# Antibody variants against a DUF2442 domain protein

The target is a DUF2442 domain-containing protein from the Terrabacteria group. Its site combines short helices bearing aromatic side chains, a hydrophobic patch on neighbouring strands, and loops that expose glycines and an aspartate.

Target sequence: MGKGALLDEVVAGPVPCEPDIVSVTAEPGHRVLLEYETGERRRFDVSPYIHGDFYGALNDEDYFKQVQVMAGGMVIGWPNGQDIAPDDLYELSEPVE

Starting antibody Fv: VH: QVQLVQSGAEVKKPGASVKVSCKASLYNIRGSPLNWMRQAPGQGLEWMGWIIPLFDEPTYADKFQGRVTFTLDTSISTAYMELSRLRSDDTAVYYCARRDIKAGGGSNLDIWGQGTLVTVSS VL: DVVMTQSPLSLPVTLGQPASISCRSSQSLVDSNGYTLLHWYLQKPGQSPQLLIYEVSNRASGVPDRFSGSGSGTDFTLKISRVEAEDVGVYYCMQGLQTPFTFGQGTKLEIK

Backbone model:
């Protein structure tokens, strides 16, 4: 996909430019390590999302560790329905290696 | 650019149902609960509930439990609110709004639909 | 349910003068992580509400710096340092700590 009109301008509906996520691993400090189908690895800081009752539940380390790849690789999520938008995951994470 | 576009105004009789649509454009409807509010004429805002996209899991305010249904069709980026057994005091503008998905946003509602007037009269 | 109480409900203001709106909650809006989930919205005439201030004091994107929010726990204030014609409308506070989310009654700001 690279940069292109399909992501930003002339899309009939939401079309992710990001590759699919193939694994997610919880890390200390409310971070997750994401591995994409391309082999790219990125680290995402979840802590800014941990506000209010619903997303605030992610503060509990045992619950946080239950993160999984969901929606066929489009998002990561937790058992009670918290998820993080695929745009945020890619755009706000940092490359590893 | 990012928008929630709602269906047009409706006139209904008491006892009928209404279904309001809310279409998201230029963002992924997944990753954020979608909220529904209403505002009776000359009155304040009232939260009706939300739907969590990941599992299509609705939460309804107690006042509306049993009469309202939220649904989601992610393939066309559209949410629906259906209110049944309409009464005259259901006359209001109905809004959808998304929870802020930007990092650092808590439970605030950053994008609102334009509103849908539903008039219930005999 | 958390009750949100605004004052005043009607606020006539002379152009260029400051304005202040109070919002009080029936219980603390501080979450278990220390964030305070109090938000402010402006509904301009004929428009849907728009976010002004989130989490007490953070201005939403595009909101002029003449708008400021403050407060803690249960008592909150929205201030406009110099009211402009475009500021006319109804201001609502909202708690987003727990469902059902609830709004204040609204404060109608008018130019006199």
């Amino acid at each position: 996909m690279g940069k292109g009109a399909l992501l930003d301008e002339v899309v009939a509906g939401p079309v992710p430019c990001e590759p699919d996520i193939v694994s997610v691993t919880a890390e200390p400090g409310h971070r997750v390590l994401l591995e994409y189908e391309t082999g790219e690895r990125r680290r995402f800081d979840v802590s800014p999302y941990i506000h209010g009752d619903f997303y605030g539940a992610l503060n509990d380390e045992d619950y946080f560790k239950q993160v999984q790849v969901m929606a066929g690789g489009m998002v990561i999520g937790w058992p009670n329905g918290q998820d993080i938008a695929p745009d945020d995951l890619y755009e706000l994470s940092e490359p590893v290696e | 650019q990012v928008q929630l576009v709602q269906s047009g105004a409706e006139v209904k009789k008491p006892g009928a149902s209404v279904k309001v649509s809310c279409k998201a454009s230029l963002y992924n409807i997944r990753g954020s609960p979608l909220n529904w509010m209403r505002q009776a004429p000359g009155q304040g805002l009232e939260w009706m509930g939300w739907i969590i996209p990941l599992f299509d899991e609705p939460t309804y305010a107690d006042k509306f439990q049993g009469r309202v249904t939220f649904t989601l069709d992610t393939s066309i980026s559209t949410a629906y609110m259906e209110l049944s057994r309409l009464r005259s005091d259901d006359t209001a503008v109905y809004y959808c709004a998304r929870r802020d998905i930007k990092a650092g946003g808590g439970s605030n509602l950053d994008i609102w639909g334009q509103g849908t007037l539903v008039t219930v009269s005999s | 349910d958390v009750v949100m109480t605004q004052s005043p409900l009607s606020l006539p203001v002379t152009l260029g003068q400051p304005a202040s709106i109070s919002c009080r909650s029936s219980q603390s809006l501080v979450d278990s992580n220390g964030y305070t989930l109090l938000h402010w919205y402006l509904q301009k005439p004929g428009q849907s509400p728009q976010l002004l201030i989130y989490e007490v004091s953070n201005r939403a994107s595009g909101v002029p710096d003449r708008f400021s929010g403050s407060g803690s726990g249960t008592d909150f204030t929205l201030k406009i340092s110099r009211v402009e014609a475009e500021d006319v409308g109804v201001y609502y506070c909202m708690q987003g700590l727990q469902t059902p989310f609830t709004f204040g009654q609204g404060t109608k700001l008018e130019i006199k």

All structures and binding effects here are computed rather than measured, and may be mistaken. Numbering is sequential along each chain. Each variant is built on, and compared with, the best design so far, called the incumbent.

## Heavy-chain glycine 31 to alanine

Heavy-chain Gly31, in CDR-H1, makes a backbone hydrogen bond to target Asp83. Alanine adds a methyl group.

The predicted effect on binding is strongly negative, so the starting design stays. The variant has no reliable binding pose. The loop may need glycine's small size or backbone freedom to approach the aspartate.

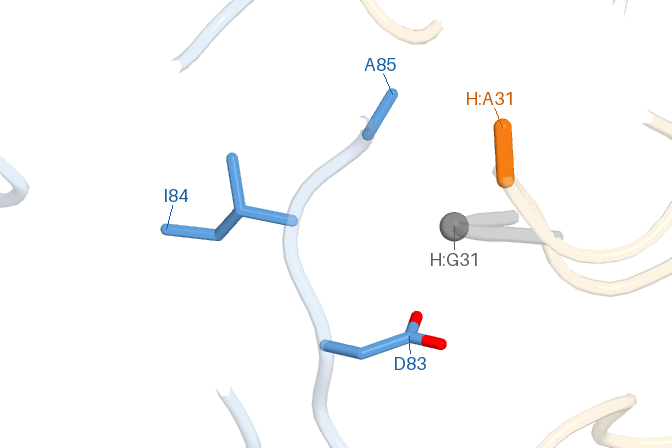
Heavy-chain glycine 31 (gray) to alanine (orange), laid onto the earlier pose, with target Asp83, Ile84 and Ala85 in blue. Here and below, any dashes link polar atoms that lie close in one sampled model; some don't hold up in repeat predictions, and the text doesn't count them.

## Heavy-chain arginine 30 to tyrosine and isoleucine 101 to asparagine

Heavy-chain Arg30 rests against target Ala71, while heavy-chain Ile101, in CDR-H3, grazes target Tyr49 and Asp88.

Predicted binding is improved, and this variant becomes the incumbent. The new tyrosine covers target Ala71, Met74 and Val75, whereas the asparagine keeps the same marginal contacts. An aromatic ring plausibly suits this hydrophobic patch better than a charged group, though this comparison cannot separate the mutations.

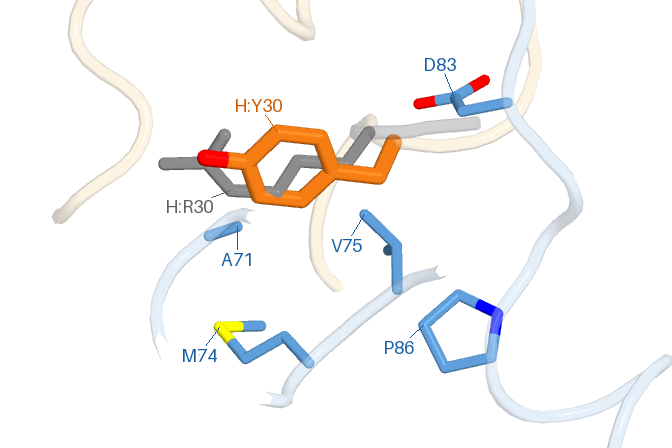
Heavy-chain arginine 30 to tyrosine, with target Ala71, Met74 and Val75.

## Heavy-chain leucine 54 to lysine

Heavy-chain Leu54, in CDR-H2, lies against target Met70, Gly81 and Asp83.

The lysine variant's modelled affinity comes out far behind the incumbent's, and it is dropped. No dependable pose emerges. Despite the nearby aspartate, partly burying a charge beside methionine probably costs too much.

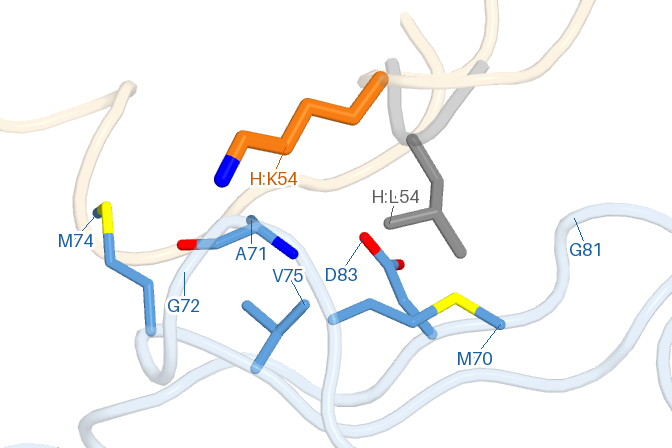
Heavy-chain leucine 54 to lysine, laid onto the earlier pose, with target Met70, Gly81 and Asp83.

## Heavy-chain glycine 31 to lysine and alanine 103 to valine

Heavy-chain Gly31 bonds to target Asp83, and heavy-chain Ala103 contacts target Tyr49 in the incumbent.

Predicted binding after these mutations is sharply reduced, and neither is kept. The antibody cannot be placed reliably. Losing the glycine could be enough, as with alanine, leaving valine's effect unknown.

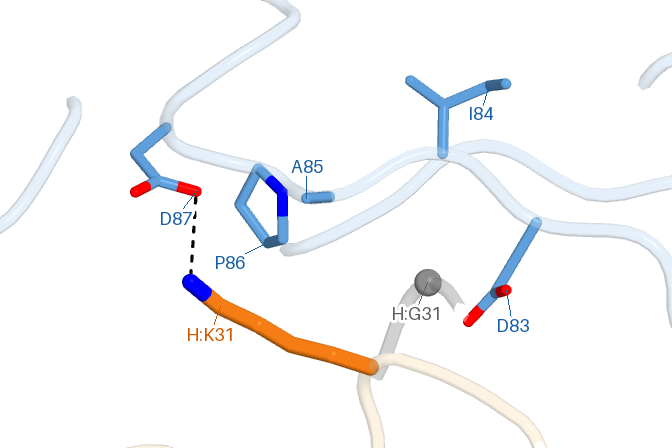
Heavy-chain glycine 31 to lysine, with target Asp83 through Asp87.

## Heavy-chain tyrosine 30 to lysine and leucine 54 to histidine

Heavy-chain Tyr30 covers target Ala71, Met74 and Val75, and heavy-chain Leu54 meets target Met70, Gly81 and Asp83.

Binding is expected to fall, so the incumbent stands. Lysine only brushes target Ala71 and Asp83, while histidine sits against target Met70 and Ala71. Heavy-chain Asn101 gains a hydrogen bond to target Asp83, but heavy-chain Gly31 loses its own, and heavy-chain Phe55 leaves target Met70. The more polar pair seems to cover the hydrophobic patch less well.

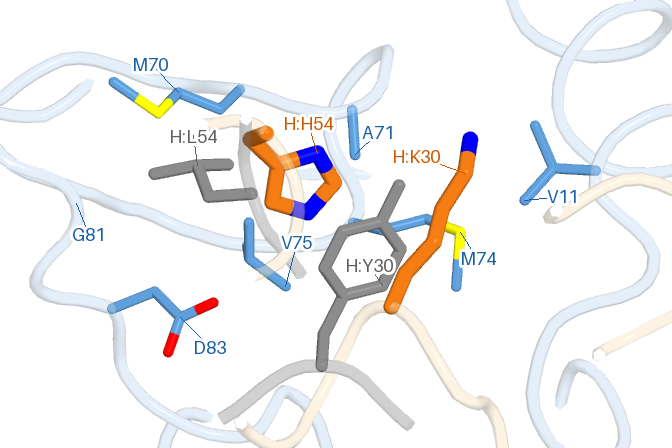
Heavy-chain tyrosine 30 to lysine and leucine 54 to histidine, with target Met70, Ala71, Val75 and Asp83.

## Heavy-chain glycine 31 to alanine and phenylalanine 55 to tyrosine

Heavy-chain Gly31 bonds to target Asp83, and heavy-chain Phe55 lies across target Met70, Pro79, Asn80 and Gly81.

Computed binding moves downward, and the pair is discarded. Tyrosine keeps the ring's contacts and adds a hydrogen bond to the backbone of target Trp78. However, alanine lacks the bond to target Asp83, and heavy-chain Leu54 leaves target Gly81. The new bond apparently cannot offset these losses.

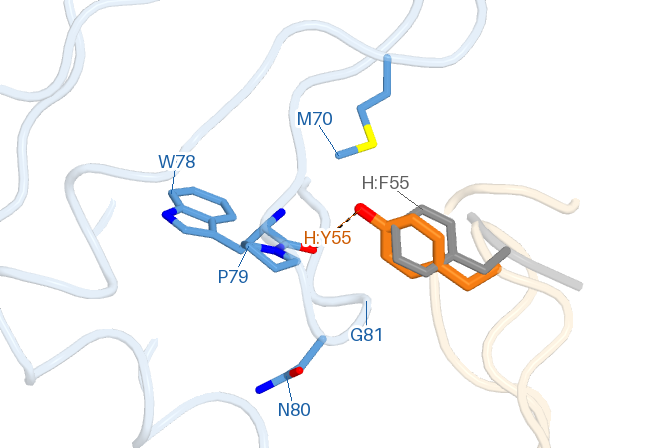
Heavy-chain phenylalanine 55 to tyrosine, with target Met70 and Trp78 through Gly81.

## Heavy-chain tyrosine 30 to arginine and glycine 31 to asparagine

These CDR-H1 neighbours contact the target's hydrophobic patch and its Asp83, respectively.

The modelled effect on binding is strongly negative, and the incumbent remains. No trustworthy pose is found. Removing the ring while adding a side chain at the glycine may disturb both contacts at once.

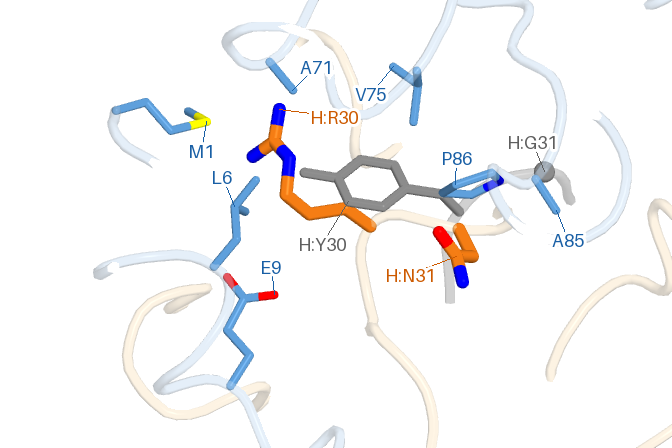
Heavy-chain tyrosine 30 to arginine and glycine 31 to asparagine, with target Ala71, Val75, Ala85 and Pro86.

## Heavy-chain glycine 31 to phenylalanine

An aromatic residue replaces heavy-chain Gly31, whose backbone bonds to target Asp83.

Predicted binding is severely impaired, and the variant is set aside. Its pose is uncertain. Since both a methyl group and a ring are disfavoured on their own, the position probably has little tolerance for any side chain.

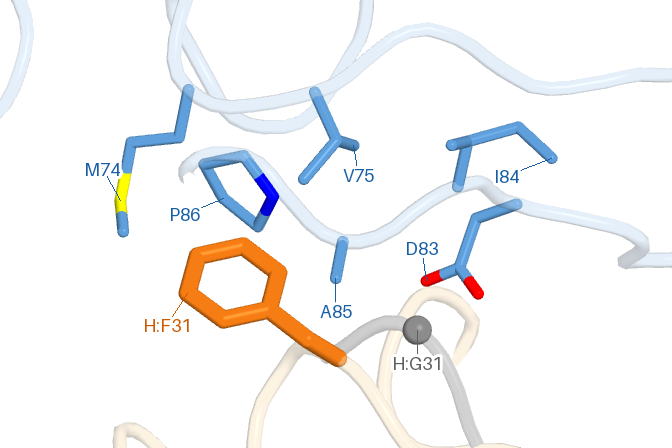
Heavy-chain glycine 31 to phenylalanine, laid onto the earlier pose, with target Met74, Val75 and Asp83.

## Heavy-chain arginine 99 to methionine

Heavy-chain Arg99, at the start of CDR-H3, leans on target Tyr55.

The methionine variant's computed affinity comes out ahead, making it the incumbent. Methionine touches the same tyrosine, so the contacts alone do not explain the gain. It may provide similar packing without the cost of taking a charge out of water.

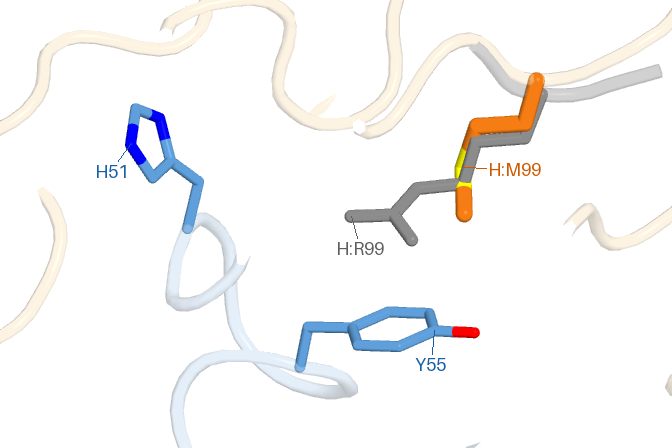
Heavy-chain arginine 99 to methionine, with target His51 and Tyr55.

## Heavy-chain isoleucine 52 to tryptophan and light-chain leucine 97 to isoleucine

Heavy-chain Ile52 contacts target Phe54 and Gly81. Light-chain Leu97 touches target Asp53, and their backbones share a hydrogen bond.

Modelled binding is greatly reduced, and neither mutation is retained. There is no reliable pose to inspect. Tryptophan may be too bulky, though isoleucine's branching near the backbone could also disturb CDR-L3.

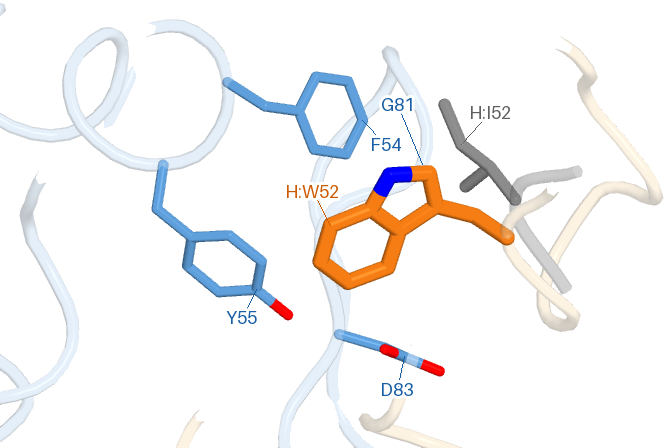
Heavy-chain isoleucine 52 to tryptophan, with target Phe54, Tyr55, Gly81 and Asp83.

## Heavy-chain tyrosine 30 to leucine and isoleucine 52 to glutamate

Heavy-chain Tyr30 spans target Ala71, Met74 and Val75, while heavy-chain Ile52 meets target Phe54 and Gly81.

Binding is expected to fall steeply, so the incumbent stays. Leucine reaches only target Val75. Glutamate keeps isoleucine's contacts but brings its negative charge close to target Asp83. Heavy-chain Lys102 gains contact with target Tyr49, and light-chain Leu37 loses target Gly52. Repulsion and thinner packing may both contribute.

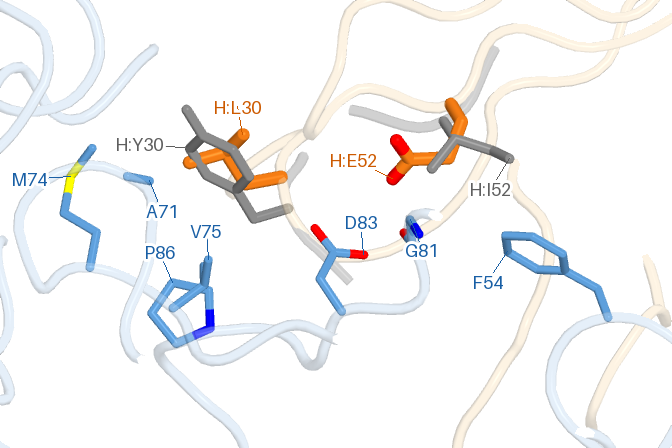
Heavy-chain tyrosine 30 to leucine and isoleucine 52 to glutamate, with target Phe54, Val75, Gly81 and Asp83.

## Heavy-chain glycine 31 to lysine and light-chain leucine 97 to tyrosine

Both original residues make backbone hydrogen bonds, the glycine to target Asp83 and the leucine to target Asp53.

Predicted binding moves sharply downward, and the variant is dropped. Its placement is unresolved, as with most replacements of this glycine, so little can be inferred about the light-chain tyrosine.

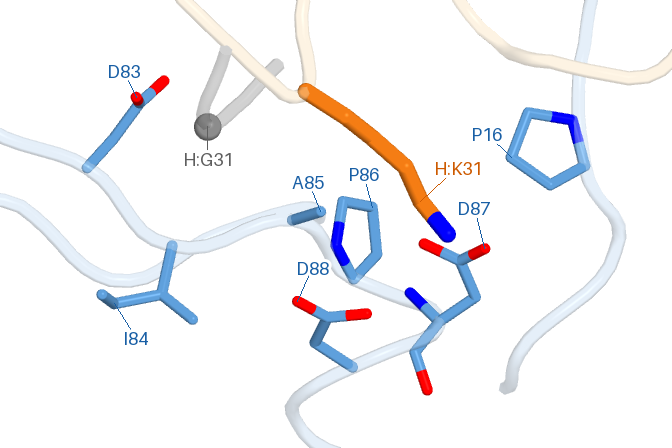
Heavy-chain glycine 31 to lysine, laid onto the earlier pose, with target Asp83 through Asp88.

## Heavy-chain tyrosine 30 to arginine

Heavy-chain Tyr30, lying over target Ala71, Met74 and Val75, reverts to the starting residue.

The computed effect on binding is negative, and tyrosine stays. Arginine contacts only target Ala71. This single mutation isolates the position and supports the idea that broader coverage by the ring matters.

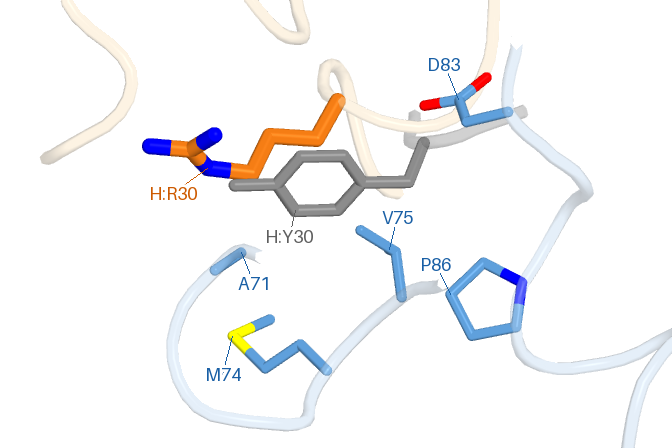
Heavy-chain tyrosine 30 to arginine, with target Ala71, Met74 and Val75.

## Heavy-chain serine 32 to glycine and light-chain glutamine 98 to leucine

Heavy-chain Ser32 skims target Asp83, and light-chain Gln98 rests on target Asp53.

Predicted binding is improved, and both mutations enter the incumbent. The new glycine makes a backbone hydrogen bond to target Asp83, while the leucine hardly reaches target Asp53. Light-chain Asp31 and Glu55 gain packing against target Gly52 and His51, respectively, and light-chain Asn33 moves a hydrogen bond from the backbone of target Ile50 to that of Gly56. Light-chain Leu97 loses its backbone bond, and heavy-chain Leu54 leaves target Asp83.

A second glycine may let CDR-H1 fit around the aspartate, but the light-chain rearrangement could matter too.

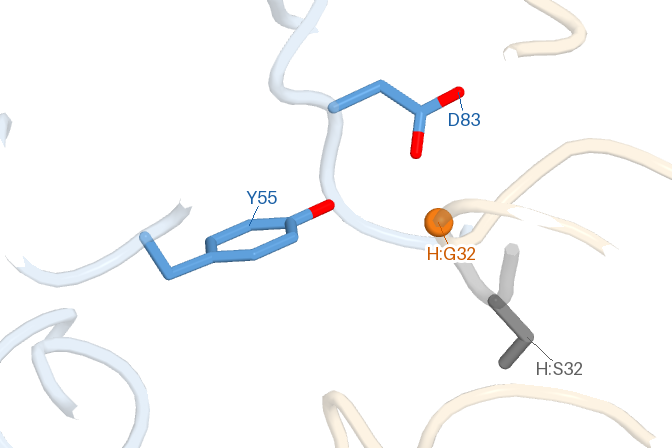
Heavy-chain serine 32 to glycine, with target Tyr55 and Asp83.

## Heavy-chain asparagine 101 to valine and serine 107 to glutamine

Heavy-chain Asn101 now contacts target Tyr49 and Tyr55, hydrogen bonding to the latter. Heavy-chain Ser107 has no consistent target partner.

Modelled affinity comes out about even, so the incumbent is retained. Valine keeps only target Tyr49. Glutamine reaches target Gly52 and bonds to the backbones of target Asp53 and Phe54, while heavy-chain Leu54 regains target Asp83. Gains and losses plausibly cancel.

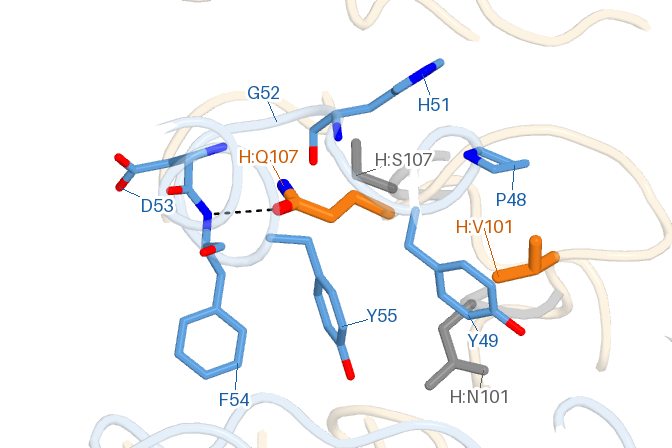
Heavy-chain asparagine 101 to valine and serine 107 to glutamine, with target Tyr49 and Gly52 through Tyr55.

## Heavy-chain tyrosine 27 to aspartate and light-chain leucine 37 to valine

Heavy-chain Tyr27 lies against target Asp87, and light-chain Leu37 against target Gly52.

Predicted binding is essentially unchanged, and the pair is not adopted. Aspartate makes no lasting contact, and valine only grazes target Gly52. Heavy-chain Lys102 trades packing against target Asp88 for a salt bridge with target Glu91. Either the lost contacts matter little or the bridge compensates.

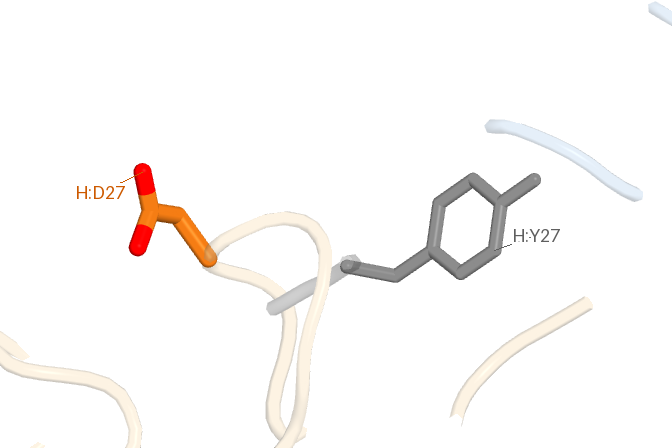
Heavy-chain tyrosine 27 to aspartate, with the old binder laid onto the new pose and no target residue near enough to draw.

## Heavy-chain tyrosine 30 to arginine and lysine 102 to glutamine

Heavy-chain Tyr30 now touches target Asp83 as well as Ala71, Met74 and Val75. Heavy-chain Lys102 forms a salt bridge with target Asp88.

Binding is expected to fall, and the incumbent holds. Arginine retains only target Val75, glutamine replaces the bridge with a hydrogen bond, and heavy-chain Leu54 regains target Asp83. Arginine is already disfavoured alone, so any cost of losing the bridge is uncertain.

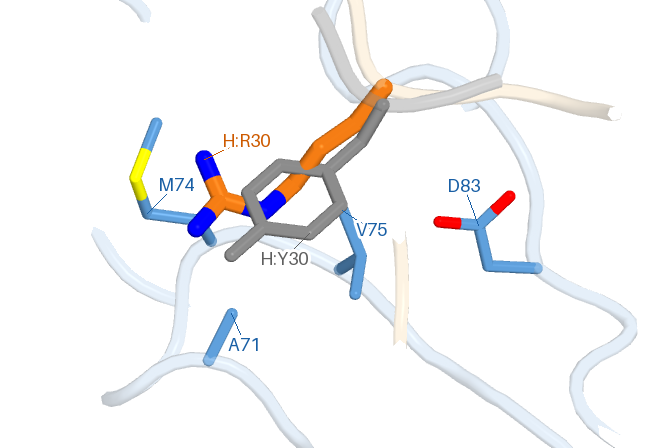
Heavy-chain tyrosine 30 to arginine, with target Ala71, Met74, Val75 and Asp83.

## Heavy-chain leucine 54 to alanine and phenylalanine 55 to glycine

Together, these CDR-H2 side chains cover target Met70, Pro79, Asn80 and Gly81.

Computed binding moves far downward, and the variant is rejected. Neither replacement holds a target contact, and the antibody shifts. Heavy-chain Gly31 loses its bond to target Asp83, heavy-chain Lys102 loses packing against target Asp88, and light-chain Asn33 switches back from target Gly56 to Ile50. The hydrophobic pair probably helps position the whole interface.

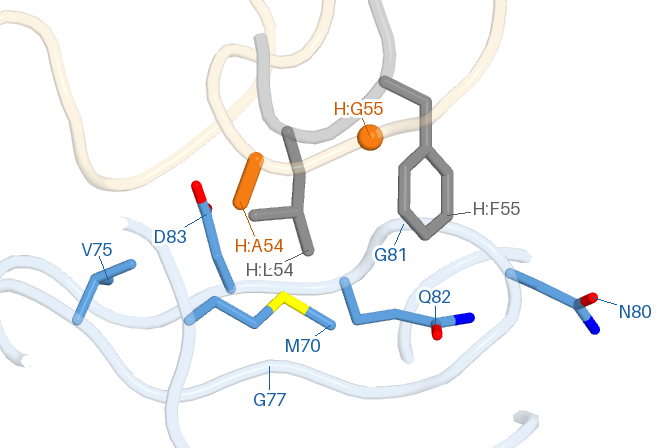
Heavy-chain leucine 54 to alanine and phenylalanine 55 to glycine, with target Met70, Asn80, Gly81 and Asp83.

## The resulting design

The best design overall carries heavy-chain arginine 30 to tyrosine, serine 32 to glycine, arginine 99 to methionine and isoleucine 101 to asparagine, plus light-chain glutamine 98 to leucine. Its predicted binding is far better than the starting design's, and its interface is modelled with confidence.

Final sequence: VH: QVQLVQSGAEVKKPGASVKVSCKASLYNIYGGPLNWMRQAPGQGLEWMGWIIPLFDEPTYADKFQGRVTFTLDTSISTAYMELSRLRSDDTAVYYCARMDNKAGGGSNLDIWGQGTLVTVSS VL: DVVMTQSPLSLPVTLGQPASISCRSSQSLVDSNGYTLLHWYLQKPGQSPQLLIYEVSNRASGVPDRFSGSGSGTDFTLKISRVEAEDVGVYYCMQGLLTPFTFGQGTKLEIK

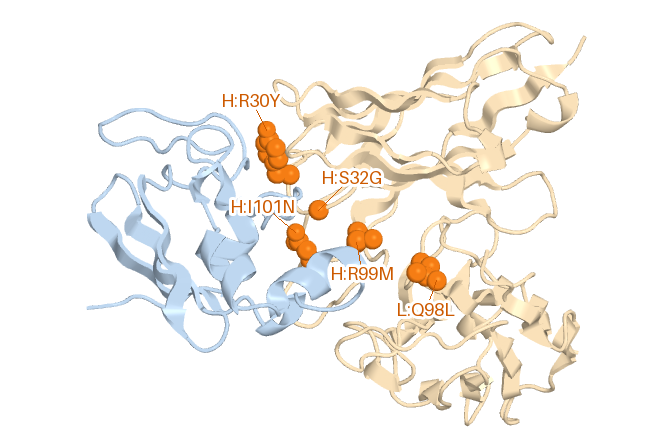
The final complex, with the target pale blue, the antibody pale orange and side chains that differ from the start as orange spheres.

## What this target wants from a binder

The predictions favor a CDR-H1 that offers its backbone to target Asp83 through heavy-chain Gly31 and Gly32, with firmer evidence for the first. Beside them, heavy-chain Tyr30 supplies a ring for the hydrophobic patch. In CDR-H2, they favor hydrophobic heavy-chain Ile52, Leu54 and Phe55 against target Phe54, Met70 and the loop around Gly81. At heavy-chain position 99, methionine is preferred to arginine.

Other modelled contacts are less well tested. Heavy-chain Pro33 and Trp50 meet target Phe54, heavy-chain Asn101 bonds to target Tyr55, and heavy-chain Lys102 pairs with target Asp88. Light-chain Asp31, Asn33 and Glu55 offer hydrogen bonds along the target's stretch from His51 to Asn59.

The predictions argue against replacing heavy-chain Gly31, putting positive charge at heavy-chain positions 30 or 54, or trimming heavy-chain Leu54 and Phe55 together. On the weaker evidence of paired mutations, they also discourage a very bulky or acidic side chain at heavy-chain position 52.